# Side-chain changes in an antibody Fv designed against bacterial cytidine deaminase

The target is bacterial cytidine deaminase: MQQNEEIAMKLDQALVDAAIDLLEQRFPMAEGIAAALYTDDGQILTSVVFQPEWGGGGLCAETGAICEAVKLDKRITASVCVSRLSGDGPIMILTPCGICQERLFHWGESVEVATPTAQDARRWIAKTLGEVQPYYWAKAFKE

The starting Fv, numbered sequentially along its heavy (H:) and light (L:) chains, is: VH: QVQLVQSGAEVKKPGASVKVSCKASGYTFTKHNIHWVRQAPGQGLEWMGYIKPRLGEAKYNEKFKGKATMTSDTSASTAYMELSSLRSDDTAVYYCARLEKDSNSLDYWGQGTTVTVSS VL: DIVMTQSPSTLSASVGDRVTITCKASQSIYQFLAWYQQKPGKAPKLLISDASILQSGVPSRFSGSGSGTEFTLTISSLQPDDFATYFCQQYLFLPFTFGQGTKLEIK

The two are predicted to dock like this:
Amino acid sequence: MQQNEEIAMKLDQALVDAAIDLLEQRFPMAEGIAAALYTDDGQILTSVVFQPEWGGGGLCAETGAICEAVKLDKRITASVCVSRLSGDGPIMILTPCGICQERLFHWGESVEVATPTAQDARRWIAKTLGEVQPYYWAKAFKE
Amino acid sequence: QVQLVQSGAEVKKPGASVKVSCKASGYTFTKHNIHWVRQAPGQGLEWMGYIKPRLGEAKYNEKFKGKATMTSDTSASTAYMELSSLRSDDTAVYYCARLEKDSNSLDYWGQGTTVTVSS
Amino acid sequence: DIVMTQSPSTLSASVGDRVTITCKASQSIYQFLAWYQQKPGKAPKLLISDASILQSGVPSRFSGSGSGTEFTLTISSLQPDDFATYFCQQYLFLPFTFGQGTKLEIK
């Protein structure tokens, strides 16, 4: 019998730095949004926002990495989204949007997400999806 | 030590152009954008835009599009701002300033270049 | 454009006084506000970034506070070198915008 160690990669500064590094590489000194996600085996998957000219086709920065995790048959354990709102302005932490929260819930309410602090949007606090969705509909059916 | 040195004062007639230089030293020029800020006589500060020295791209306050052209020369570690079709209300002190990436604030400023537009 | 409104426009004070200058933003800018000091004929000098972080070399009698839409600059005990004009500036949204300035004069 093999004993498997389950690794629950928790949100940390390394994941945040990966998202910031991608933002700076792809959108140097410009507006942009980037994300970084941990898989359950400690791999970091990254992606950027897609905002096409044609209406209705926009994709959150997390979407590419979420799809890659599914392609690789891996679980997501943590997610970070960062944005620069103006070209020479600050990089700030963004809580995942409702669509991305719904997608990340596929791996359960214990998935960690970065949220900005109330006093400083450059800094992050890890929250679980359960904490950011206290009244999520599926929680009504848990025992 | 970080230093921004601007070109000297200019007196111009209406309709002329002027090109202000801002020479940087004491840091890696391409690592920081250079912002331009004007101050009309007796008035406050007004942000004009910035040049991205590494990319050669500029971003303008909409108010100054068509009036100002911002460029850079990375080999000379120098940023430039050209003002065209000068009018008397373009009379001001023009500052260049470096953006600090970690604080996103203007941490070092040039001494200012006075541009006077008179008949 | 984000409007930055300072008060008061002019402040008369004596050496040793505690003074407070306020800056209001027309919408939330989180902590992304800087304070600058400008003396006549000189370029502005950065004092504070991110509302409260003192720039290196700035005397500890200067402090900043606030977030969102309301911010203050405090000088705990005025010195002769502190008589100048003070500007706040937001740097979250383009165009970056300055307050109109507060002139601090000797009484």
């Amino acid at each position: 019998m093999q004993q498997n160690e389950e690794i629950a990669m928790k949100l940390d500064q390394a994941l945040v730095d990966a998202a910031i590094d991608l933002l700076e590489q792809r959108f140097p000194m410009a507006e942009g949004i980037a994300a970084a996600l941990y898989t359950d085996d400690g791999q970091i998957l990254t992606s950027v926002v897609f905002q096409p000219e044609w209406g209705g086709g926009g994709l959150c920065a997390e979407t590419g990495a979420i799809c890659e995790a599914v392609k690789l048959d891996k679980r997501i354990t943590a997610s970070v989204c960062v944005s620069r709102l103006s070209g020479d302005g600050p990089i700030m932490i963004l809580t995942p949007c409702g669509i991305c929260q719904e997608r990340l819930f596929h791996w359960g309410e214990s998935v960690e997400v970065a949220t900005p602090t109330a006093q400083d949007a450059r800094r992050w606090i890890a929250k679980t999806l359960g904490e950011v969705q206290p009244y999520y509909w599926a929680k009504a059916f848990k025992e | 030590q970080v230093q921004l040195v601007q070109s000297g004062a200019e007196v111009k007639k209406p309709g002329a152009s002027v090109k202000v230089s801002c020479k940087a030293s004491g840091y890696t020029f391409t690592k920081h954008n250079i912002h331009w800020v004007r101050q009309a006589p007796g008035q406050g500060l007004e942000w004009m835009g910035y040049i991205k020295p590494r990319l050669g791209e500029a971003k303008y306050n909409e108010k100054f599009k068509g009036k100002a052209t911002m460029t850079s020369d990375t080999s000379a570690s120098t940023a430039y701002m050209e003002l065209s079709s000068l009018r008397s209300d373009d009379t001001a002190v023009y500052y260049c300033a470096r953006l600090e990436k970690d604080s996103n604030s203007l941490d070092y400023w040039g001494q200012g270049t006075t541009v006077t537009v008179s008949s | 454009d984000i409007v930055m409104t300072q008060s008061p426009s002019t402040l008369s004070a004596s050496v040793g006084d505690r003074v407070t200058i306020t800056c209001k933003a027309s919408q939330s800018i989180y902590q992304f506000l800087a304070w600058y000091q400008q003396k006549p004929g000189k370029a502005p000098k950065l004092l504070i970034s991110d509302a409260s972080i003192l720039q290196s070399g700035v005397p500890s009698r200067f402090s900043g506070s606030g977030s969102g839409t309301e911010f203050t600059l405090t000088i705990s005990s005025l010195q002769p070198d502190d008589f100048a004009t003070y500007f706040c500036q937001q740097y979250l949204f383009l165009p970056f915008t300055f307050g109109q300035g507060t002139k601090l004069e000797i009484k």

All structures and effects on binding described here are a model's predictions, and none has been measured.

## 1. H:Y50->K

The mutant H:Y50->K is predicted to bind far worse than the starting design, which serves as the template until a mutant improves on it. In CDR-H2, H:Y50 rests against G87 and D88 in a target loop. Lysine might seem a natural partner for that aspartate, yet the mutant cannot be placed reliably on the target. The position probably needs the broad face of a ring, which a flexible, charged chain cannot supply.

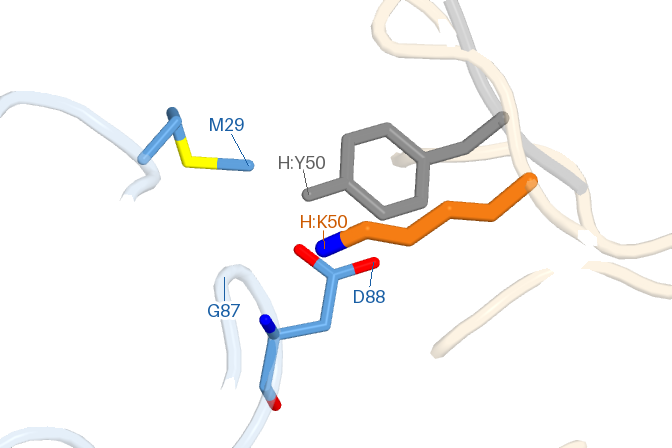
H:Y50->K, with the old side chain in gray, the new one in orange, and target residues M29, G87 and D88 in blue. Dashes in these pictures mark polar contacts in a single prediction; the text goes by what most predictions agree on, which may be fewer bonds.

## 2. H:N33->Q

H:N33->Q is expected to reduce affinity sharply. The template's asparagine, in CDR-H1, sits against target D88 and hydrogen bonds to it. Glutamine offers the same amide one methylene farther out, but the resulting complex is too uncertain for its contacts to be read. This suggests that the right chemical group is not enough unless it is held at the right distance.

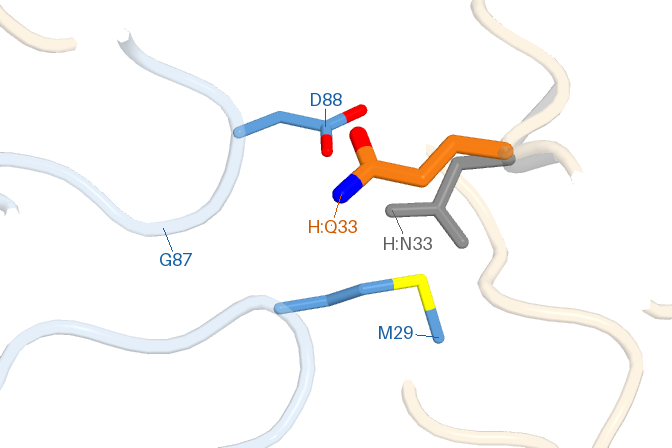
H:N33->Q, overlaid on the template's pose, beside target M29, G87 and D88.

## 3. H:N33->L

With H:N33->L, the Fv is predicted to bind much more weakly, and no dependable binding geometry emerges. Leucine resembles asparagine in shape, but its side chain cannot hydrogen bond to target D88. Covering a carboxylate without giving it a polar partner is generally costly, which may be the problem here.

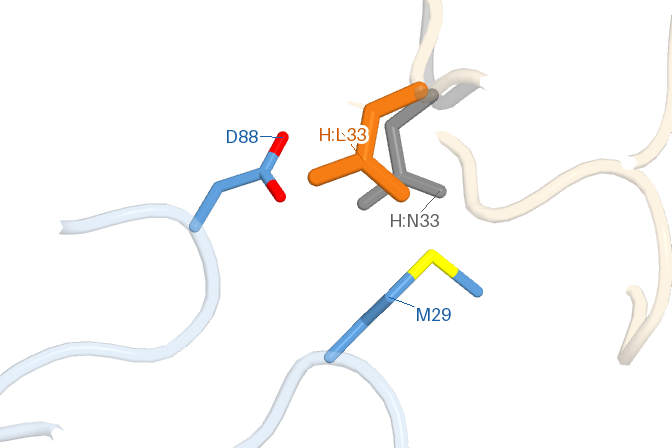
H:N33->L, superimposed on the template's pose, with target M29 and D88.

## 4. L:Y30->I

The mutation L:Y30->I is expected to enhance affinity. In CDR-L1, the tyrosine lies against target M92 and A121, whereas isoleucine only grazes M92. Less contact does not explain a better result, although the bulky ring may fit awkwardly at this spot. This mutant becomes the template.

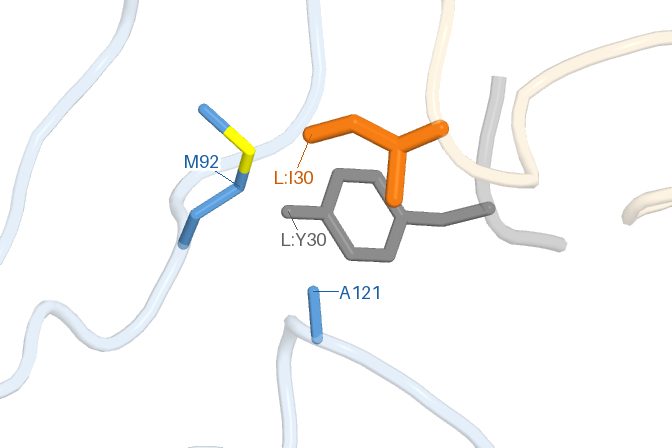
L:Y30->I next to target M92 and A121.

## 5. H:N33->A

H:N33->A is predicted to be very harmful relative to the new template. Alanine removes the amide that hydrogen bonds to target D88, and the antibody's placement becomes uncertain. Since so small a residue is unlikely to clash, crowding alone seems a poor explanation for the losses at this position. The polar contact itself appears to matter.

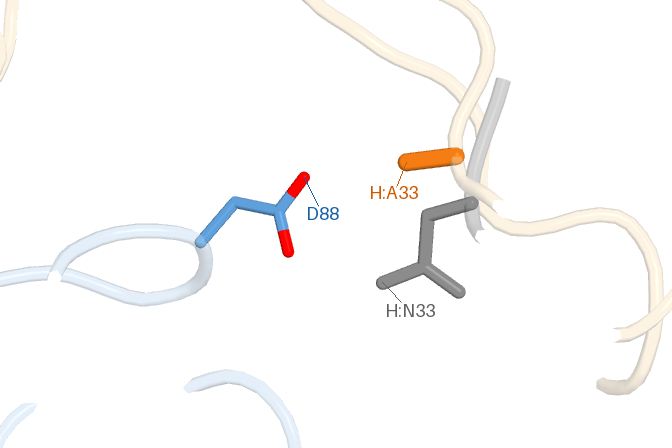
H:N33->A alongside target D88.

## 6. L:F32->L

The L:F32->L mutant is predicted to bind far more weakly. In the template, this CDR-L1 phenylalanine nestles among target P90, M92, A121 and R122, bridging separate loop segments. With leucine, the model finds no trustworthy arrangement of the complex. Both residues are hydrophobic, so the likely requirement is the width and flatness of the aromatic ring, and L:F32 stays.

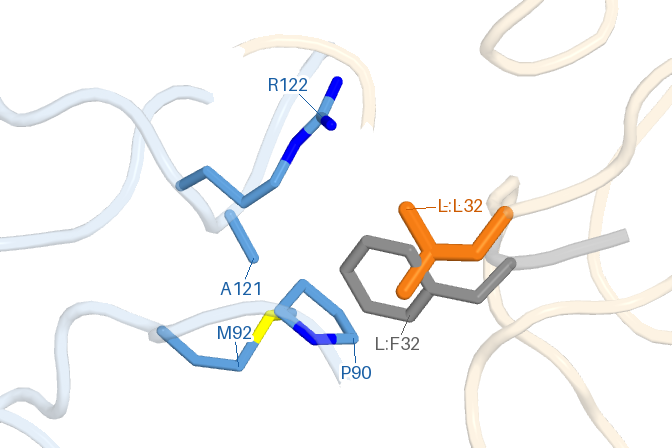
L:F32->L among target P90, M92, A121 and R122.

## 7. H:E57->K

Reversing a charge in CDR-H2 with H:E57->K is predicted to be helpful. Glutamate and lysine both lean against target M29, and no new salt bridge appears, so direct contacts do not account for the gain. One possibility is that a positive charge better suits a site containing acidic residues such as target D88. The mutation joins L:Y30->I in the template.

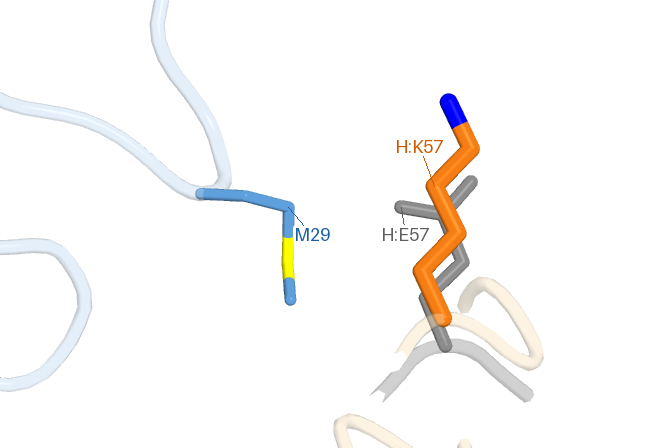
H:E57->K beside target M29.

## 8. L:F93->M

With L:F93->M, the antibody is predicted to bind more tightly. This CDR-L3 residue touches target L85 before and after the change. Its neighbor L:L94, however, gains a backbone hydrogen bond to target S86 and a contact with G87. Replacing a rigid ring with a flexible chain plausibly lets the loop settle more comfortably against the target. L:M93 is carried forward.

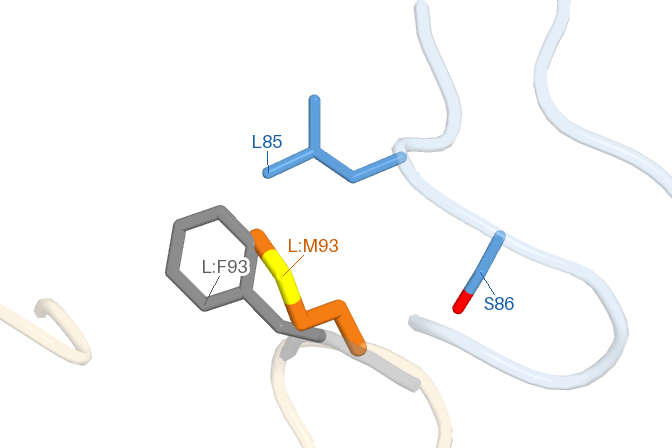
L:F93->M with target L85 and S86.

## 9. L:Q31->Y

L:Q31->Y is expected to reduce affinity. The CDR-L1 glutamine lies against target D120 and hydrogen bonds to it, as well as to the backbone of Q119 and A121. Tyrosine still touches D120 and bonds to the A121 backbone, but gives up the hydrogen bonds to Q119 and D120.

Elsewhere, L:F32 loses contact with target A121, while H:K52 gains a salt bridge to target E24. That bridge apparently cannot make up for disturbing the network around the compact amide, and the template keeps L:Q31.

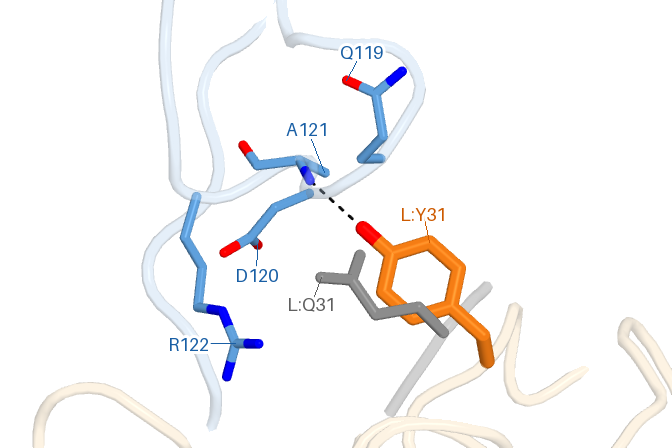
L:Q31->Y near target Q119, D120, A121 and R122.

## 10. L:M93->Q

L:M93->Q is predicted to be harmless, with binding about level with the template's. Methionine rests on target L85, while glutamine only brushes L85 and S86. Close hydrophobic contact therefore seems dispensable here. Both side chains are flexible and unbranched, which supports the idea that the earlier gain comes from removing the phenylalanine ring. With no advantage to the change, L:M93 remains.

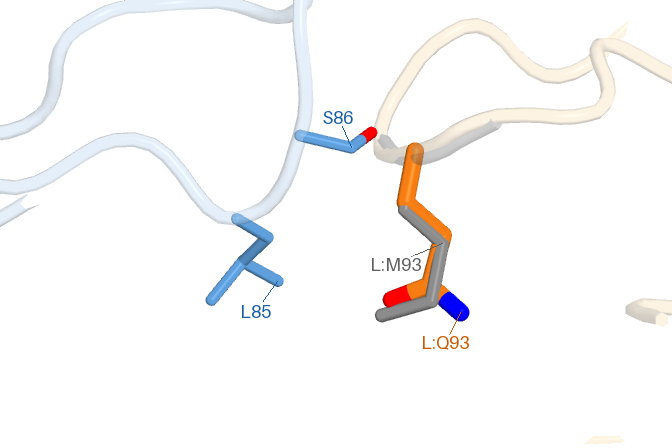
L:M93->Q beside target L85 and S86.

## 11. L:L92->F

The mutant L:L92->F is predicted to bind much worse. Leucine at this CDR-L3 position meets target L85 and M92, and so does phenylalanine, leaving the loss unexplained by the contacts alone. The larger, stiffer ring may fit poorly in the space available. Touching the same partners does not guarantee an equally good fit.

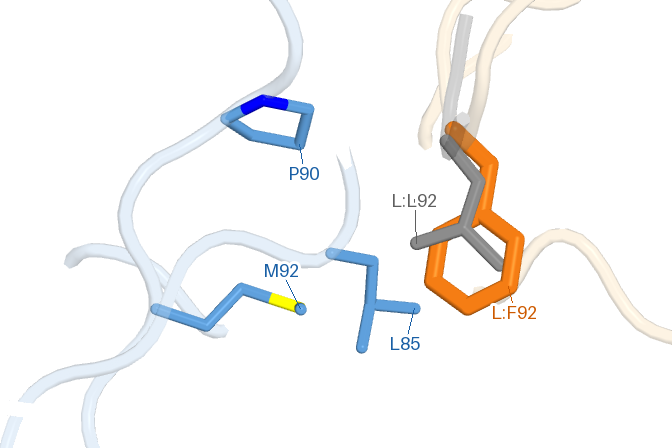
L:L92->F with target L85, P90 and M92.

## 12. L:L94->S

L:L94->S is expected to leave affinity essentially unchanged. The CDR-L3 leucine lies along target S86 and G87 and makes a backbone hydrogen bond to S86. Serine keeps that bond and trades the packing for a side-chain hydrogen bond to S86.

Meanwhile, L:F96 comes into contact with target S86, D88 and G89, and H:K59 loses its hydrogen bond to the backbone of target M29. The gains and losses seem to cancel, and the template retains leucine.

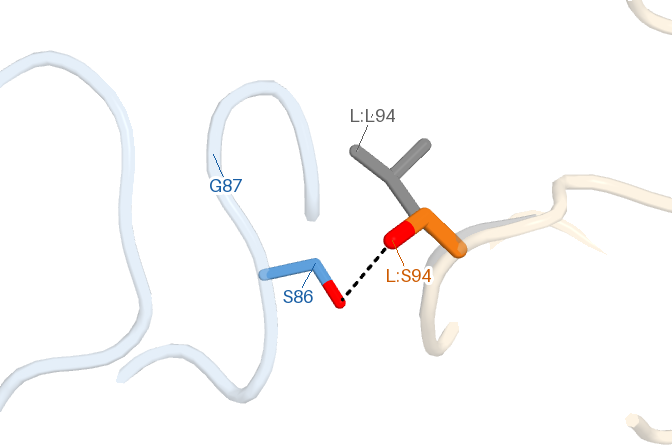
L:L94->S next to target S86 and G87.

## 13. H:Y50->H

H:Y50->H is predicted to be harmful. In the current template, tyrosine spans target M29, G87 and D88, whereas histidine reaches only D88. H:K52 picks up hydrogen bonds to the backbone of target P28 and G87, but also approaches the like-charged target R84. The loss is milder than the one predicted for lysine on the starting design, consistent with a small ring doing part of a larger ring's job.

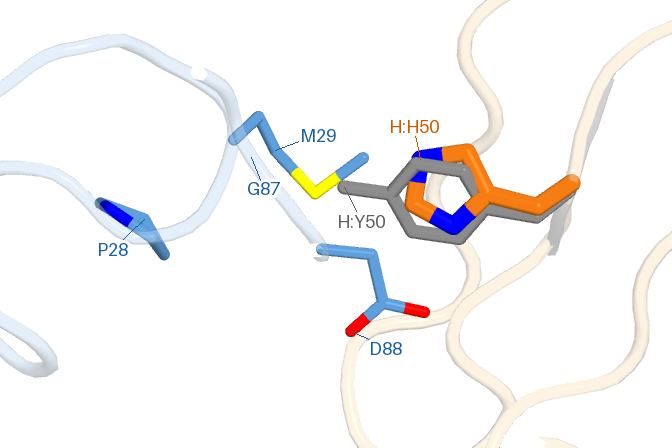
H:Y50->H among target P28, M29, G87 and D88.

## 14. L:L92->K

L:L92->K is expected to reduce affinity greatly. Lysine preserves leucine's contact with target L85 but not with M92, and L:Q31 loses its hydrogen bonds to the backbone of target Q119 and A121. A charge in this nonpolar patch may unsettle the neighboring CDR as well. Together with the phenylalanine result, this suggests that the position needs both a hydrophobic surface and a moderate size.

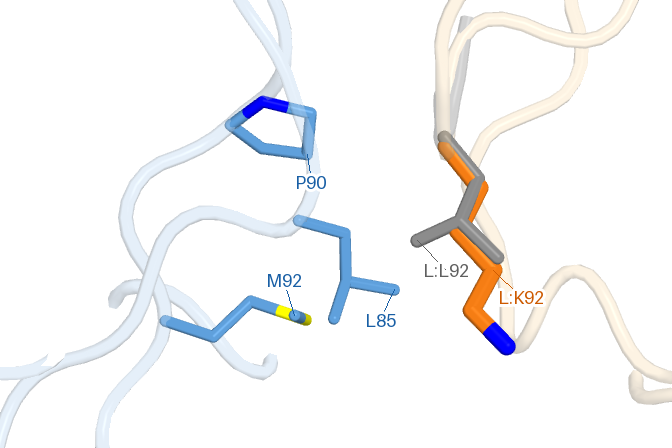
L:L92->K beside target L85, P90 and M92.

## 15. H:N33->H

The H:N33->H mutant is predicted to bind more weakly than the template. Like asparagine, histidine touches target D88 and hydrogen bonds to it, which may be why the penalty is smaller than for glutamine, leucine or alanine. L:F96 also gains contact with D88, and H:K52 bonds to the backbone of target P28 while moving close to target R84. That repulsion, or the extra bulk of the ring, could outweigh the added contacts, and H:N33 is retained.

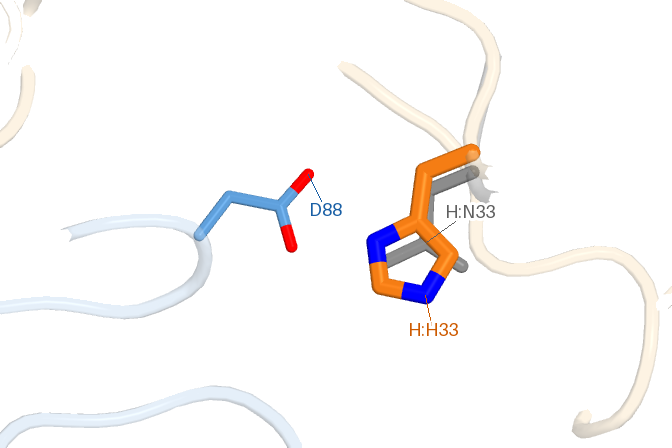
H:N33->H with target D88.

## The best design and what the target favors

The best of the series carries L:Y30->I + H:E57->K + L:F93->M and is predicted to bind far better than the starting design, with a confidently modelled interface.

Its sequence is: VH: QVQLVQSGAEVKKPGASVKVSCKASGYTFTKHNIHWVRQAPGQGLEWMGYIKPRLGKAKYNEKFKGKATMTSDTSASTAYMELSSLRSDDTAVYYCARLEKDSNSLDYWGQGTTVTVSS VL: DIVMTQSPSTLSASVGDRVTITCKASQSIIQFLAWYQQKPGKAPKLLISDASILQSGVPSRFSGSGSGTEFTLTISSLQPDDFATYFCQQYLMLPFTFGQGTKLEIK

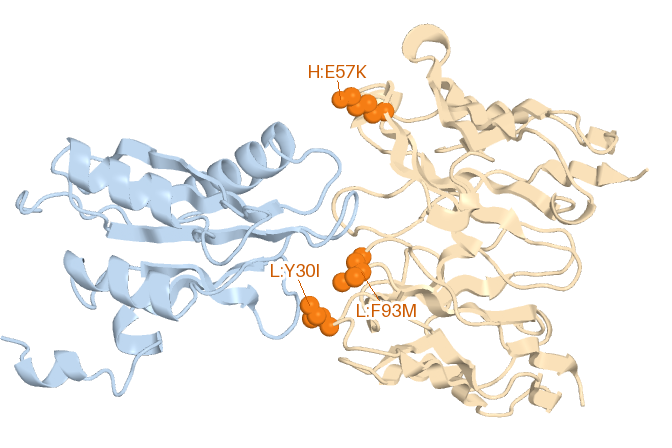
The whole final complex, with the target in pale blue, the binder in pale orange, and the side chains that differ from the start as orange spheres.

The predictions favor a precise fit around target D88, with a short hydrogen-bonding amide at H:33 and a large aromatic ring at H:50. On the light chain, they favor a compact polar amide at L:31 for the target's Q119 to A121 stretch, a flat aromatic at L:32 to bridge the target loops, and a medium aliphatic side chain at L:92 against target L85 and M92. In the model, H:H35 also hydrogen bonds to target D88, and H:S103, H:N104 and L:D50 engage target R122, but no mutant tests their importance.

Around these positions, predicted affinity benefits from isoleucine over tyrosine at L:30, lysine over glutamate at H:57, and a flexible chain over phenylalanine at L:93, where methionine and glutamine do about equally well. L:94 accepts leucine or serine, both of which keep the backbone hydrogen bond to target S86.

The predictions argue against changing the reach or polarity of H:N33, shrinking or removing the rings of H:Y50 and L:F32, replacing L:Q31 with a bulky ring, and putting an aromatic or positively charged side chain at L:92.